# Shaping a minibinder for dihydrofolate reductase

How does a small protein grip a surface that mixes greasy side chains, charges and backbone hydrogen-bonding groups? Covering hydrocarbon pays, but every polar group that loses its water needs a new partner. That is the problem on our target, dihydrofolate reductase.

Target sequence: MVASLDGFIARKDGRVDWLETADDYAAGEAMDPASIASFLESIGCYVMGSRTYETALDFEAKGFGWAYGDKPVFVLTRRILPRTRATVEFCDGDLARLVNERLRPAYGSIWVAGGGSLAGACLRLGLADEIRYFIVPVLIGEGISFFESLHRDIALHLAEIKAYKNGMTALRYDVRRAPASPHVPKS

Starting binder: MSRYVKILKIMFKFLKNFEKRFKEFLEAYKKSDFKNEEDLYDFATKFFIKFFLQFMRKDSVIIKKR

Predicted structure:
């Protein structure tokens, strides 16, 4: 995710004209393409909702290509949508069962593609293991937020923080799971 | 040297997923006058990082094998 310091991923009209910043932080690192490449290679499959899939179809129709390459894509929907690639599969079942019974055993890493709705569902259901977050050094005052209401606190563990020469900050958090059962006070 | 080639191959594989963006990269490359592998690596790195950030812009959650 790439967001403004005030927590927005886009302007209200969907523009992202603020993503390229020319800040100069002399103590920062350069972004390492080898680390990014290793991360991309580690992705075993993508999971997305129908709106993200429709956006991907529209991008392909406009000649922008297919961002997911040859990797499997699982589209969570009960809608009847065009299947334009052999790597796409439509899933109308329970998200937690799909992930725990099928995807997690088969793939080392699953990228949750598209918007805060599916990401929020993964977090609420305890399916999420890691959050990656880039902060752009800008305030845009209003816009589209990424995270939907989770209706509870979810504890995180800071695994990595990096500050870059362009003023961006990268955060990597491990997601802590809720306790296995509620604590029952003995007193 | 061989480290540059390995990373360049991965970068190009990713960039090719963005057909119009890859054409823009190639057109900018043709207008450039750099002549060595390090210059190509630096040029490709700039585009790769830009497109990676745009690609992951709305995506924050990873599910891992436990």
């Amino acid at each position: 995710m790439v967001a403004s310091l005030d927590g927005f991923i886009a302007r209200k009209d969907g523009r992202v004209d603020w993503l390229e910043t020319a800040d100069d932080y002399a103590a920062g690192e350069a972004m390492d393409p080898a680390s990014i490449a290793s991360f991309l290679e580690s992705i075993g499959c993508y999971v997305m909702g129908s709106r993200t899939y429709e956006t991907a179809l529209d991008f392909e129709a406009k000649g922008f290509g297919w961002a997911y390459g040859d990797k499997p894509v699982f589209v969570l929907t009960r809608r009847i949508l065009p299947r334009t690639r052999a790597t796409v599969e439509f899933c109308d079942g329970d998200l937690a069962r799909l992930v725990n019974e099928r995807l997690r055993p088969a793939y080392g890493s699953i990228w949750v593609a598209g918007g805060g709705s599916l990401a929020g569902a993964c977090l609420r259901l305890g399916l999420a293991d890691e959050i990656r977050y880039f902060i752009v050094p800008v305030l845009i005052g209003e816009g589209i937020s990424f995270f939907e209401s989770l209706h509870r606190d979810i504890a995180l563990h800071l695994a990595e923080i990096k500050a870059y020469k362009n003023g961006m900050t990268a955060l990597r958090y491990d997601v802590r799971r809720a306790p296995a059962s509620p604590h029952v006070p003995k007193s | 040297m061989s480290r540059y080639v390995k990373i360049l191959k991965i970068m190009f594989k990713f960039l090719k997923n963005f057909e119009k963006r890859f054409k823009e990269f190639l057109e900018a490359y043709k207008k450039s006058d750099f002549k060595n592998e390090e210059d190509l690596y630096d040029f490709a790195t700039k585009f790769f990082i830009k497109f990676f950030l745009q690609f992951m812009r709305k995506d924050s959650v990873i599910i891992k094998k436990r």

The binder has 66 residues, forming three helices and a short strand near its end. Every structure here is computed, and every change in binding is a model's judgment of the interface rather than a measurement. Each step alters the baseline, our best design so far, and the residues being replaced always belong to the binder.

## Isoleucine in place of Phe48, asparagine in place of Ile62, lysine in place of Arg66

Phe48, in the third helix, covers the target's Pro33, Ile36, Ala37 and Leu40. Ile62, in the strand, touches the target's Phe39 and Trp111, and terminal Arg66 pairs with its Asp129. Owing to these substitutions, the predicted complex weakens sharply, and we discard them. Ile48 reaches only Pro33 and the salt bridge disappears, losses that Asn62's new hydrogen bonds apparently cannot repay.

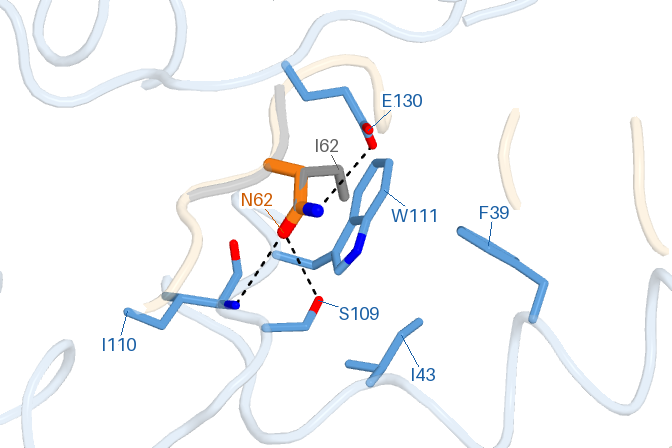
Asparagine in place of Ile62 near the target's Phe39, Trp111 and Glu130, with the old side chain gray, the new one orange and target residues blue. In every panel, a dashed line is a polar contact in that particular model; a bond that most other predictions lack is treated as absent in the text.

## Tryptophan in place of Phe48, valine in place of Ile49, aspartate in place of Lys64

Beside Phe48, Ile49 rests on the target's Met31, while Lys64 in the strand pairs with the target's Glu130. Relative to the baseline, these substitutions make the predicted interaction far weaker, so they are dropped. The model finds no reliable placement for the binder, so crowding by tryptophan and repulsion between acids are only guesses.

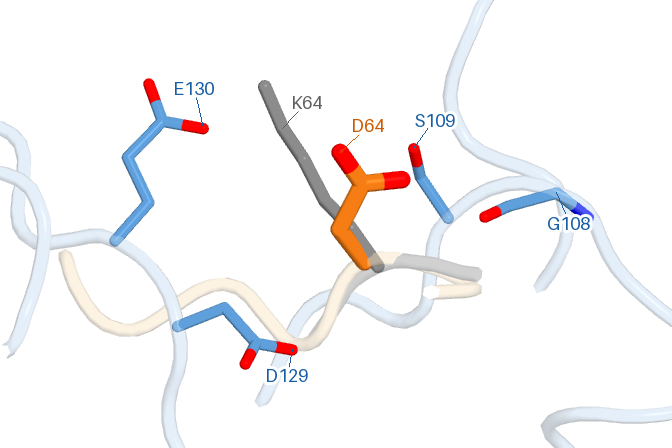
Aspartate in place of Lys64, with the target's Asp129 and Glu130.

## Serine in place of Ile63, leucine in place of Lys64

Ile63 fills a hydrophobic pocket lined by the target's Val99, Ile110, Val112 and Leu127, while Lys64 makes its salt bridge. With this pair, the binder is predicted to bind less tightly, and the baseline stands. Ser63 only grazes the target, and Leu64 keeps just a backbone hydrogen bond. The vacated pocket is a likely cost.

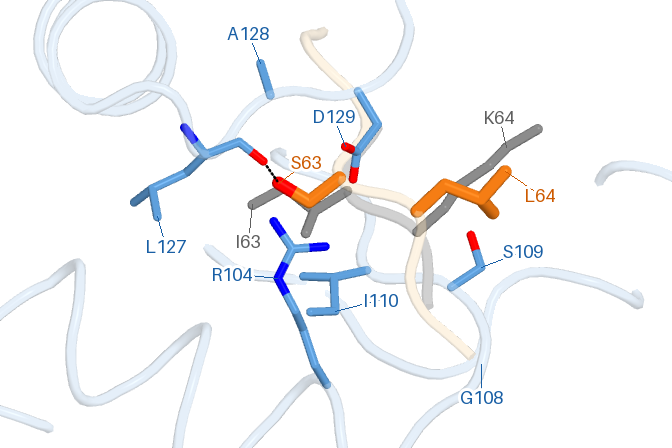
Serine in place of Ile63 and leucine in place of Lys64, near the target's Ile110, Leu127 and Asp129.

## Glycine in place of Glu19, serine in place of Ile63, leucine in place of Lys64

The same pair now joins a substitution at Glu19, a loop residue whose backbone bonds to the target's Phe64. Owing to these three, the modelled complex strengthens, and we have a new baseline.

The strand slips by one residue. Leu64 takes over the pocket and also reaches the target's Cys122 and Ala128, while Ser63 pairs with the backbone of the target's Asp129 and Glu130. Only Gly19 distinguishes this step from the previous one, so it makes the difference in this setting. Yet it hardly touches the target, and the contacts do not explain its effect.

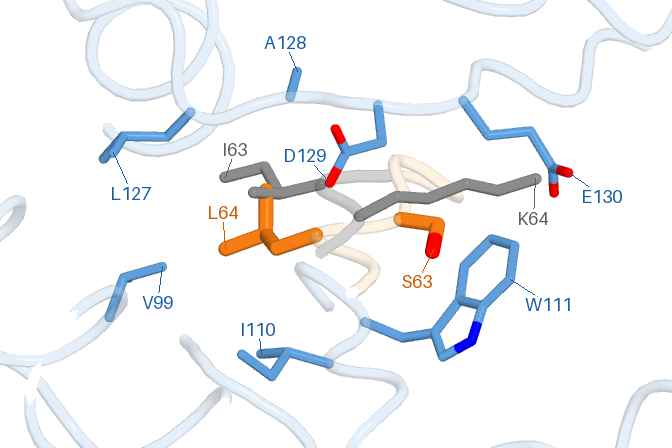
Serine in place of Ile63 and leucine in place of Lys64 near the target's Val99, Ile110 and Glu130, with the old binder laid onto the new pose.

## Glutamate in place of Tyr4, leucine in place of Ile7, asparagine in place of Phe18

In the first helix, Tyr4 has no lasting target contact, Ile7 meets the target's Ala34 and Ala37, and Phe18 meets its Ala67. Relative to the baseline, the predicted interaction becomes much weaker, and we keep none of these. Leu7 shifts toward the target's Pro33, and Asn18 leaves Ala67. Losing two aromatics may unsettle the binder's own packing.

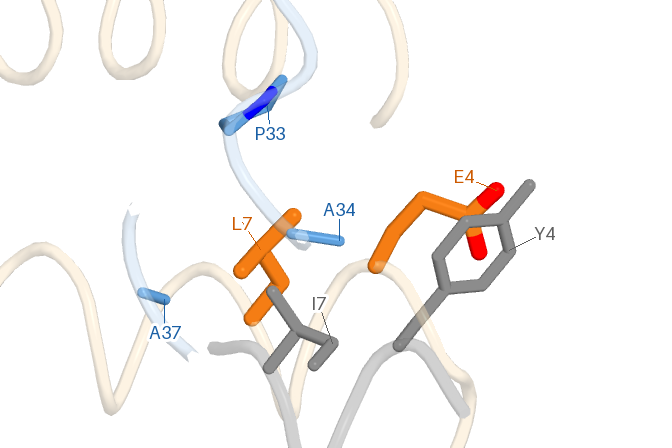
Glutamate in place of Tyr4 and leucine in place of Ile7, with the target's Pro33, Ala34 and Ala37.

## Tyrosine in place of Lys20, isoleucine in place of Thr45, methionine in place of Leu64

Lys20, in the second helix, hydrogen-bonds to the backbone of the target's Lys62. Thr45, in the third, touches the target's Pro33, and Leu64 fills the pocket. With these substitutions, the binder is expected to bind far less tightly, so the baseline stays. Ile45 keeps its contact, but Tyr20 loses that hydrogen bond and Met64 misses the target's Val112 and Ala128. Either loss could matter.

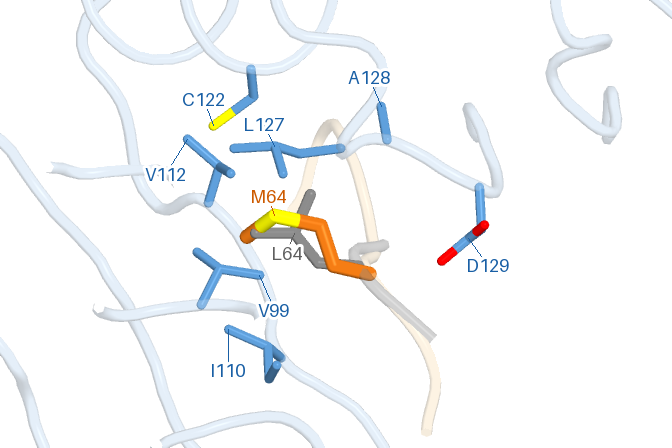
Methionine in place of Leu64, among the target's Val99, Ile110, Val112 and Leu127.

## Valine in place of Arg57, glycine in place of Val61

Arg57, late in the third helix, lies against the target's Val16 and Leu19. Val61, in the following loop, touches the target's Phe39 and Trp111. Owing to this pair, the predicted complex strengthens, and both are carried forward.

Val57 adds the target's Val2 and Trp18, a greasy setting that plausibly suits it better than a charge. Gly61 keeps only a backbone bond, but the binder's Met56 and Asp59 now reach Trp111, perhaps using the freed space.

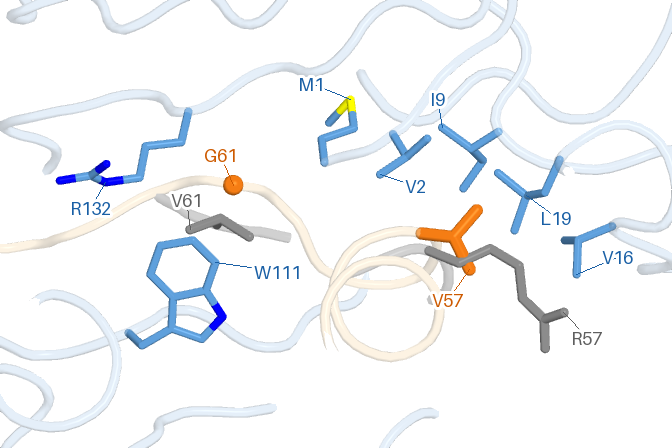
Valine in place of Arg57 and glycine in place of Val61, with the target's Val2, Val16, Leu19 and Trp111.

## Arginine in place of Val57, lysine in place of Leu64

Both outgoing residues sit in hydrophobic surroundings, Val57 by the target's Trp18 and Leu64 in the pocket. Relative to the baseline, these substitutions make the modelled interaction weaker, and we drop them. Arg57 loses the target's Val2 and Trp18. Lys64 gains a salt bridge to the target's Asp129, but approaches its positive Arg104 and leaves Val112 and Cys122, probably a poor trade.

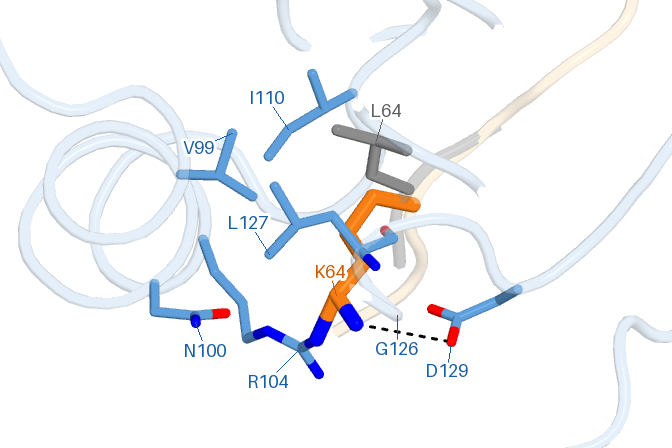
Lysine in place of Leu64, near the target's Arg104, Ile110 and Asp129.

## Isoleucine in place of Phe14, alanine in place of Gly19, histidine in place of Gly61

Phe14, in the first helix, rests on the target's Leu40. Gly19 makes little contact, and Gly61 bonds to the backbone of the target's Arg132. With these substitutions, predicted binding is far looser, and the baseline holds. Ile14 still reaches Leu40, Ala19 remains peripheral, and His61 trades its backbone bond for contact with the target's Trp111. The loops may need glycine's flexibility, though neither position is tested alone.

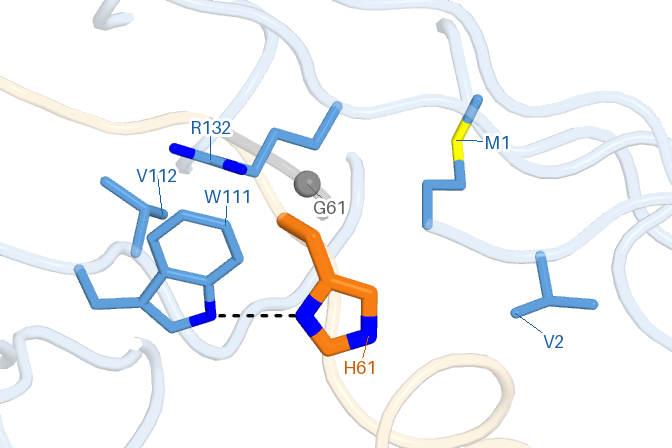
Histidine in place of Gly61, with the target's Trp111 and Arg132.

## Tyrosine in place of Ile10, valine in place of Phe52, leucine in place of Ile62

Ile10 touches the target's Ala37 and Glu41. Phe52, in the third helix, spans the target's Ile36, Phe39, Leu40 and Phe134, and Ile62 now lies by its Val112 and Ala119. Owing to these substitutions, the computed complex weakens, so we leave them behind. Tyr10 and Leu62 keep similar partners, but Val52 reaches only Ile36, making the lost ring the likeliest cause.

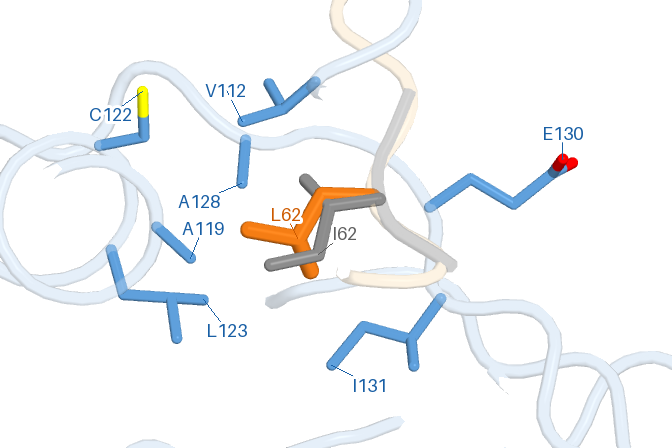
Leucine in place of Ile62, among the target's Val112, Ala119 and Leu123.

## Arginine in place of Lys58, asparagine in place of Asp59, isoleucine in place of Lys65

Lys58 ends the third helix and only brushes the target. Asp59 hydrogen-bonds to the target's Trp111, and Lys65, just past the strand, pairs with its Glu130. Relative to the baseline, these substitutions make the predicted interaction stronger, and all three stay.

Arg58 bonds to the backbone of the target's Gly14 and lies against its Val16 and Phe59. Asn59 bonds to the target's Tyr68, and Ile65 touches Glu130 without a salt bridge. The new hydrogen bonds may outweigh the lost charge pair, though we cannot divide the credit.

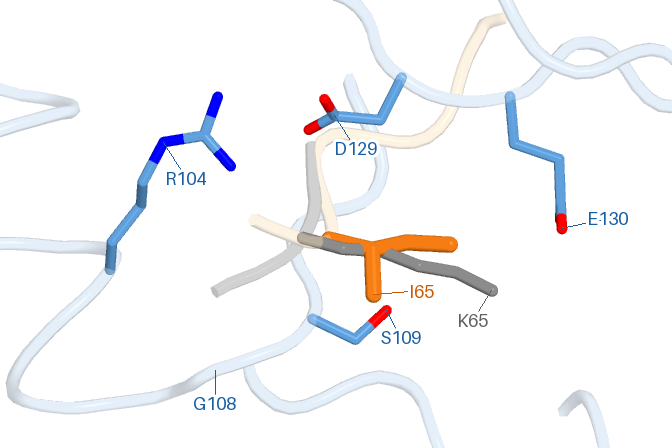
Isoleucine in place of Lys65, beside the target's Asp129 and Glu130.

## Isoleucine in place of Phe55, phenylalanine in place of Leu64

Phe55, in the third helix, meets the target's Tyr46, Ala67 and Tyr68, while Leu64 occupies the pocket. With this pair, the binder is predicted to bind much less tightly, and we keep the baseline. Ile55 loses both tyrosines, suggesting that aromatic packing matters here. The binder's Phe64 retains the pocket contacts and adds the target's Arg104, although its bulk may strain the fit.

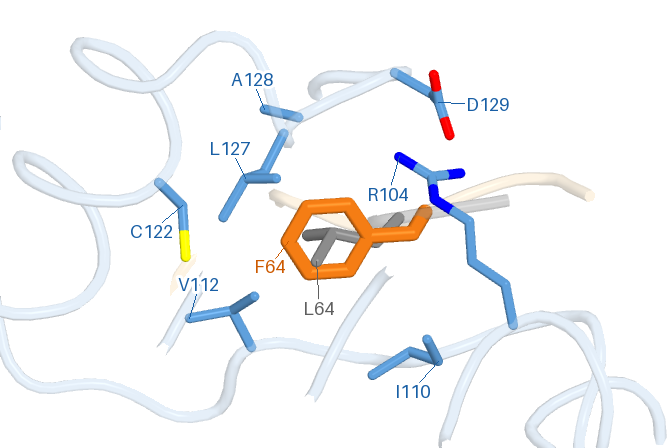
Phenylalanine in place of Leu64, among the target's Arg104, Ile110, Val112 and Leu127.

## Glutamate in place of Asn59, tyrosine in place of Gly61, histidine in place of Ser63

Asn59 bonds to the target's Tyr68, Gly61 now makes little contact, and Ser63 pairs with the target's backbone at Asp129 and Glu130. Owing to these substitutions, the modelled complex weakens, and they are dropped. Tyr61 finds the target's Ile9 and Phe146, but Glu59 and His63 lose their predecessors' hydrogen bonds. Larger side chains may push this segment out of position.

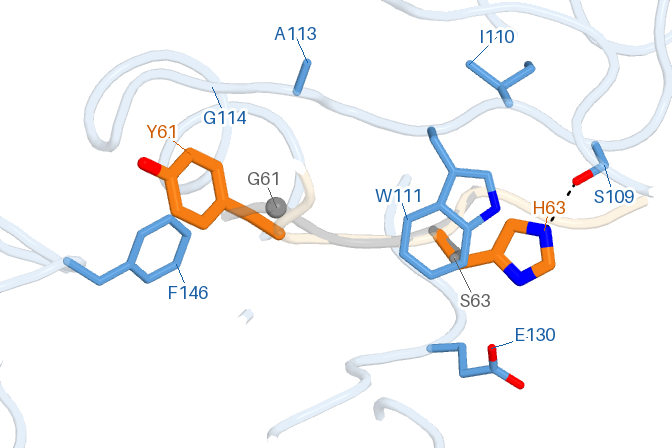
Tyrosine in place of Gly61 and histidine in place of Ser63, with the target's Trp111, Glu130 and Phe146.

## Alanine in place of Thr45, glutamate in place of Ile62, asparagine in place of Arg66

Thr45 touches the target's Pro33, Ile62 its Ala119, and Arg66 its Asp129. Relative to the baseline, the predicted interaction is neither clearly stronger nor weaker, so we change nothing. Ala45 still meets Pro33, Glu62 keeps the backbone pairing with the target's Val112, and Asn66 bonds to the backbone of its Arg104. These positions seem tolerant, unless opposing effects cancel.

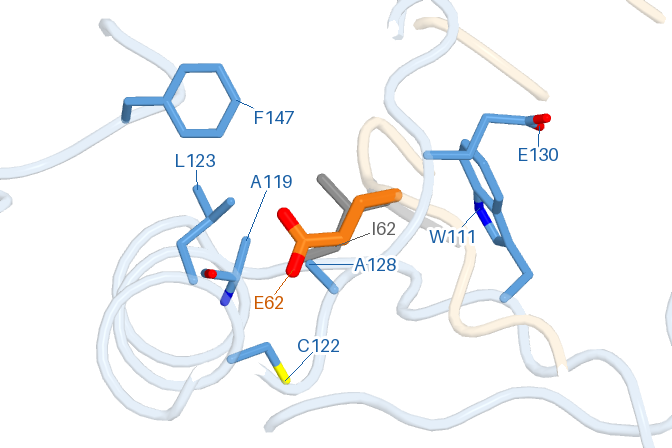
Glutamate in place of Ile62, near the target's Ala119, Leu123 and Ala128.

## Methionine in place of Phe55, tyrosine in place of Gly61

Phe55 sits against the target's Tyr46, Ala67 and Tyr68, and Gly61 barely meets the surface. With this pair, the binder is expected to bind less tightly, and the baseline remains. Met55 keeps those partners and adds the target's Trp111, while Tyr61 finds no firm contact. The contacts leave the loss unexplained, though a missing ring at 55 or a stiffer loop would fit earlier steps.

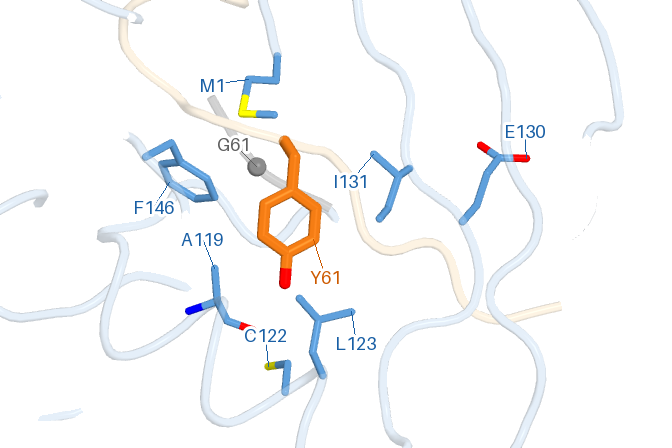
Tyrosine in place of Gly61, with the target's Met1, Glu130 and Phe146.

## What this target wants

The best design carries Gly19, Val57, Arg58, Asn59, Gly61, Ser63, Leu64 and Ile65. Its interface is confidently modelled, and its predicted binding is far better than at the start.

Final binder: MSRYVKILKIMFKFLKNFGKRFKEFLEAYKKSDFKNEEDLYDFATKFFIKFFLQFMVRNSGISLIR

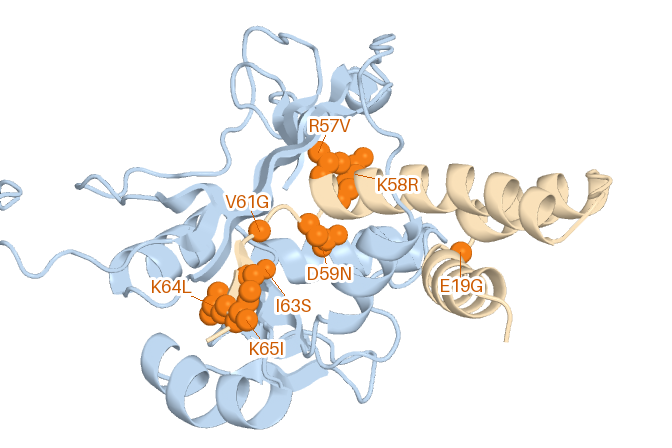
The final complex, with the target pale blue, the binder pale orange and the side chains that differ from the start as orange spheres.

Since the substitutions come in groups, these lessons are inferences. The predictions favor phenylalanines at binder positions 48, 52 and 55, spread over the target's hydrophobic helix and tyrosines, with compact valine at 57. They favor a strand paired with the target's backbone, with small serine at 63 and leucine filling the pocket at 64. Between helix and strand, they favor arginine at 58 and asparagine at 59 for hydrogen bonding, and in the loops they favor glycine at 19 and 61.

Positions 45, 62 and 66 look more forgiving. The predictions argue against shrinking the phenylalanines, adding bulk at 61, or giving up hydrophobic packing in the pocket for a salt bridge.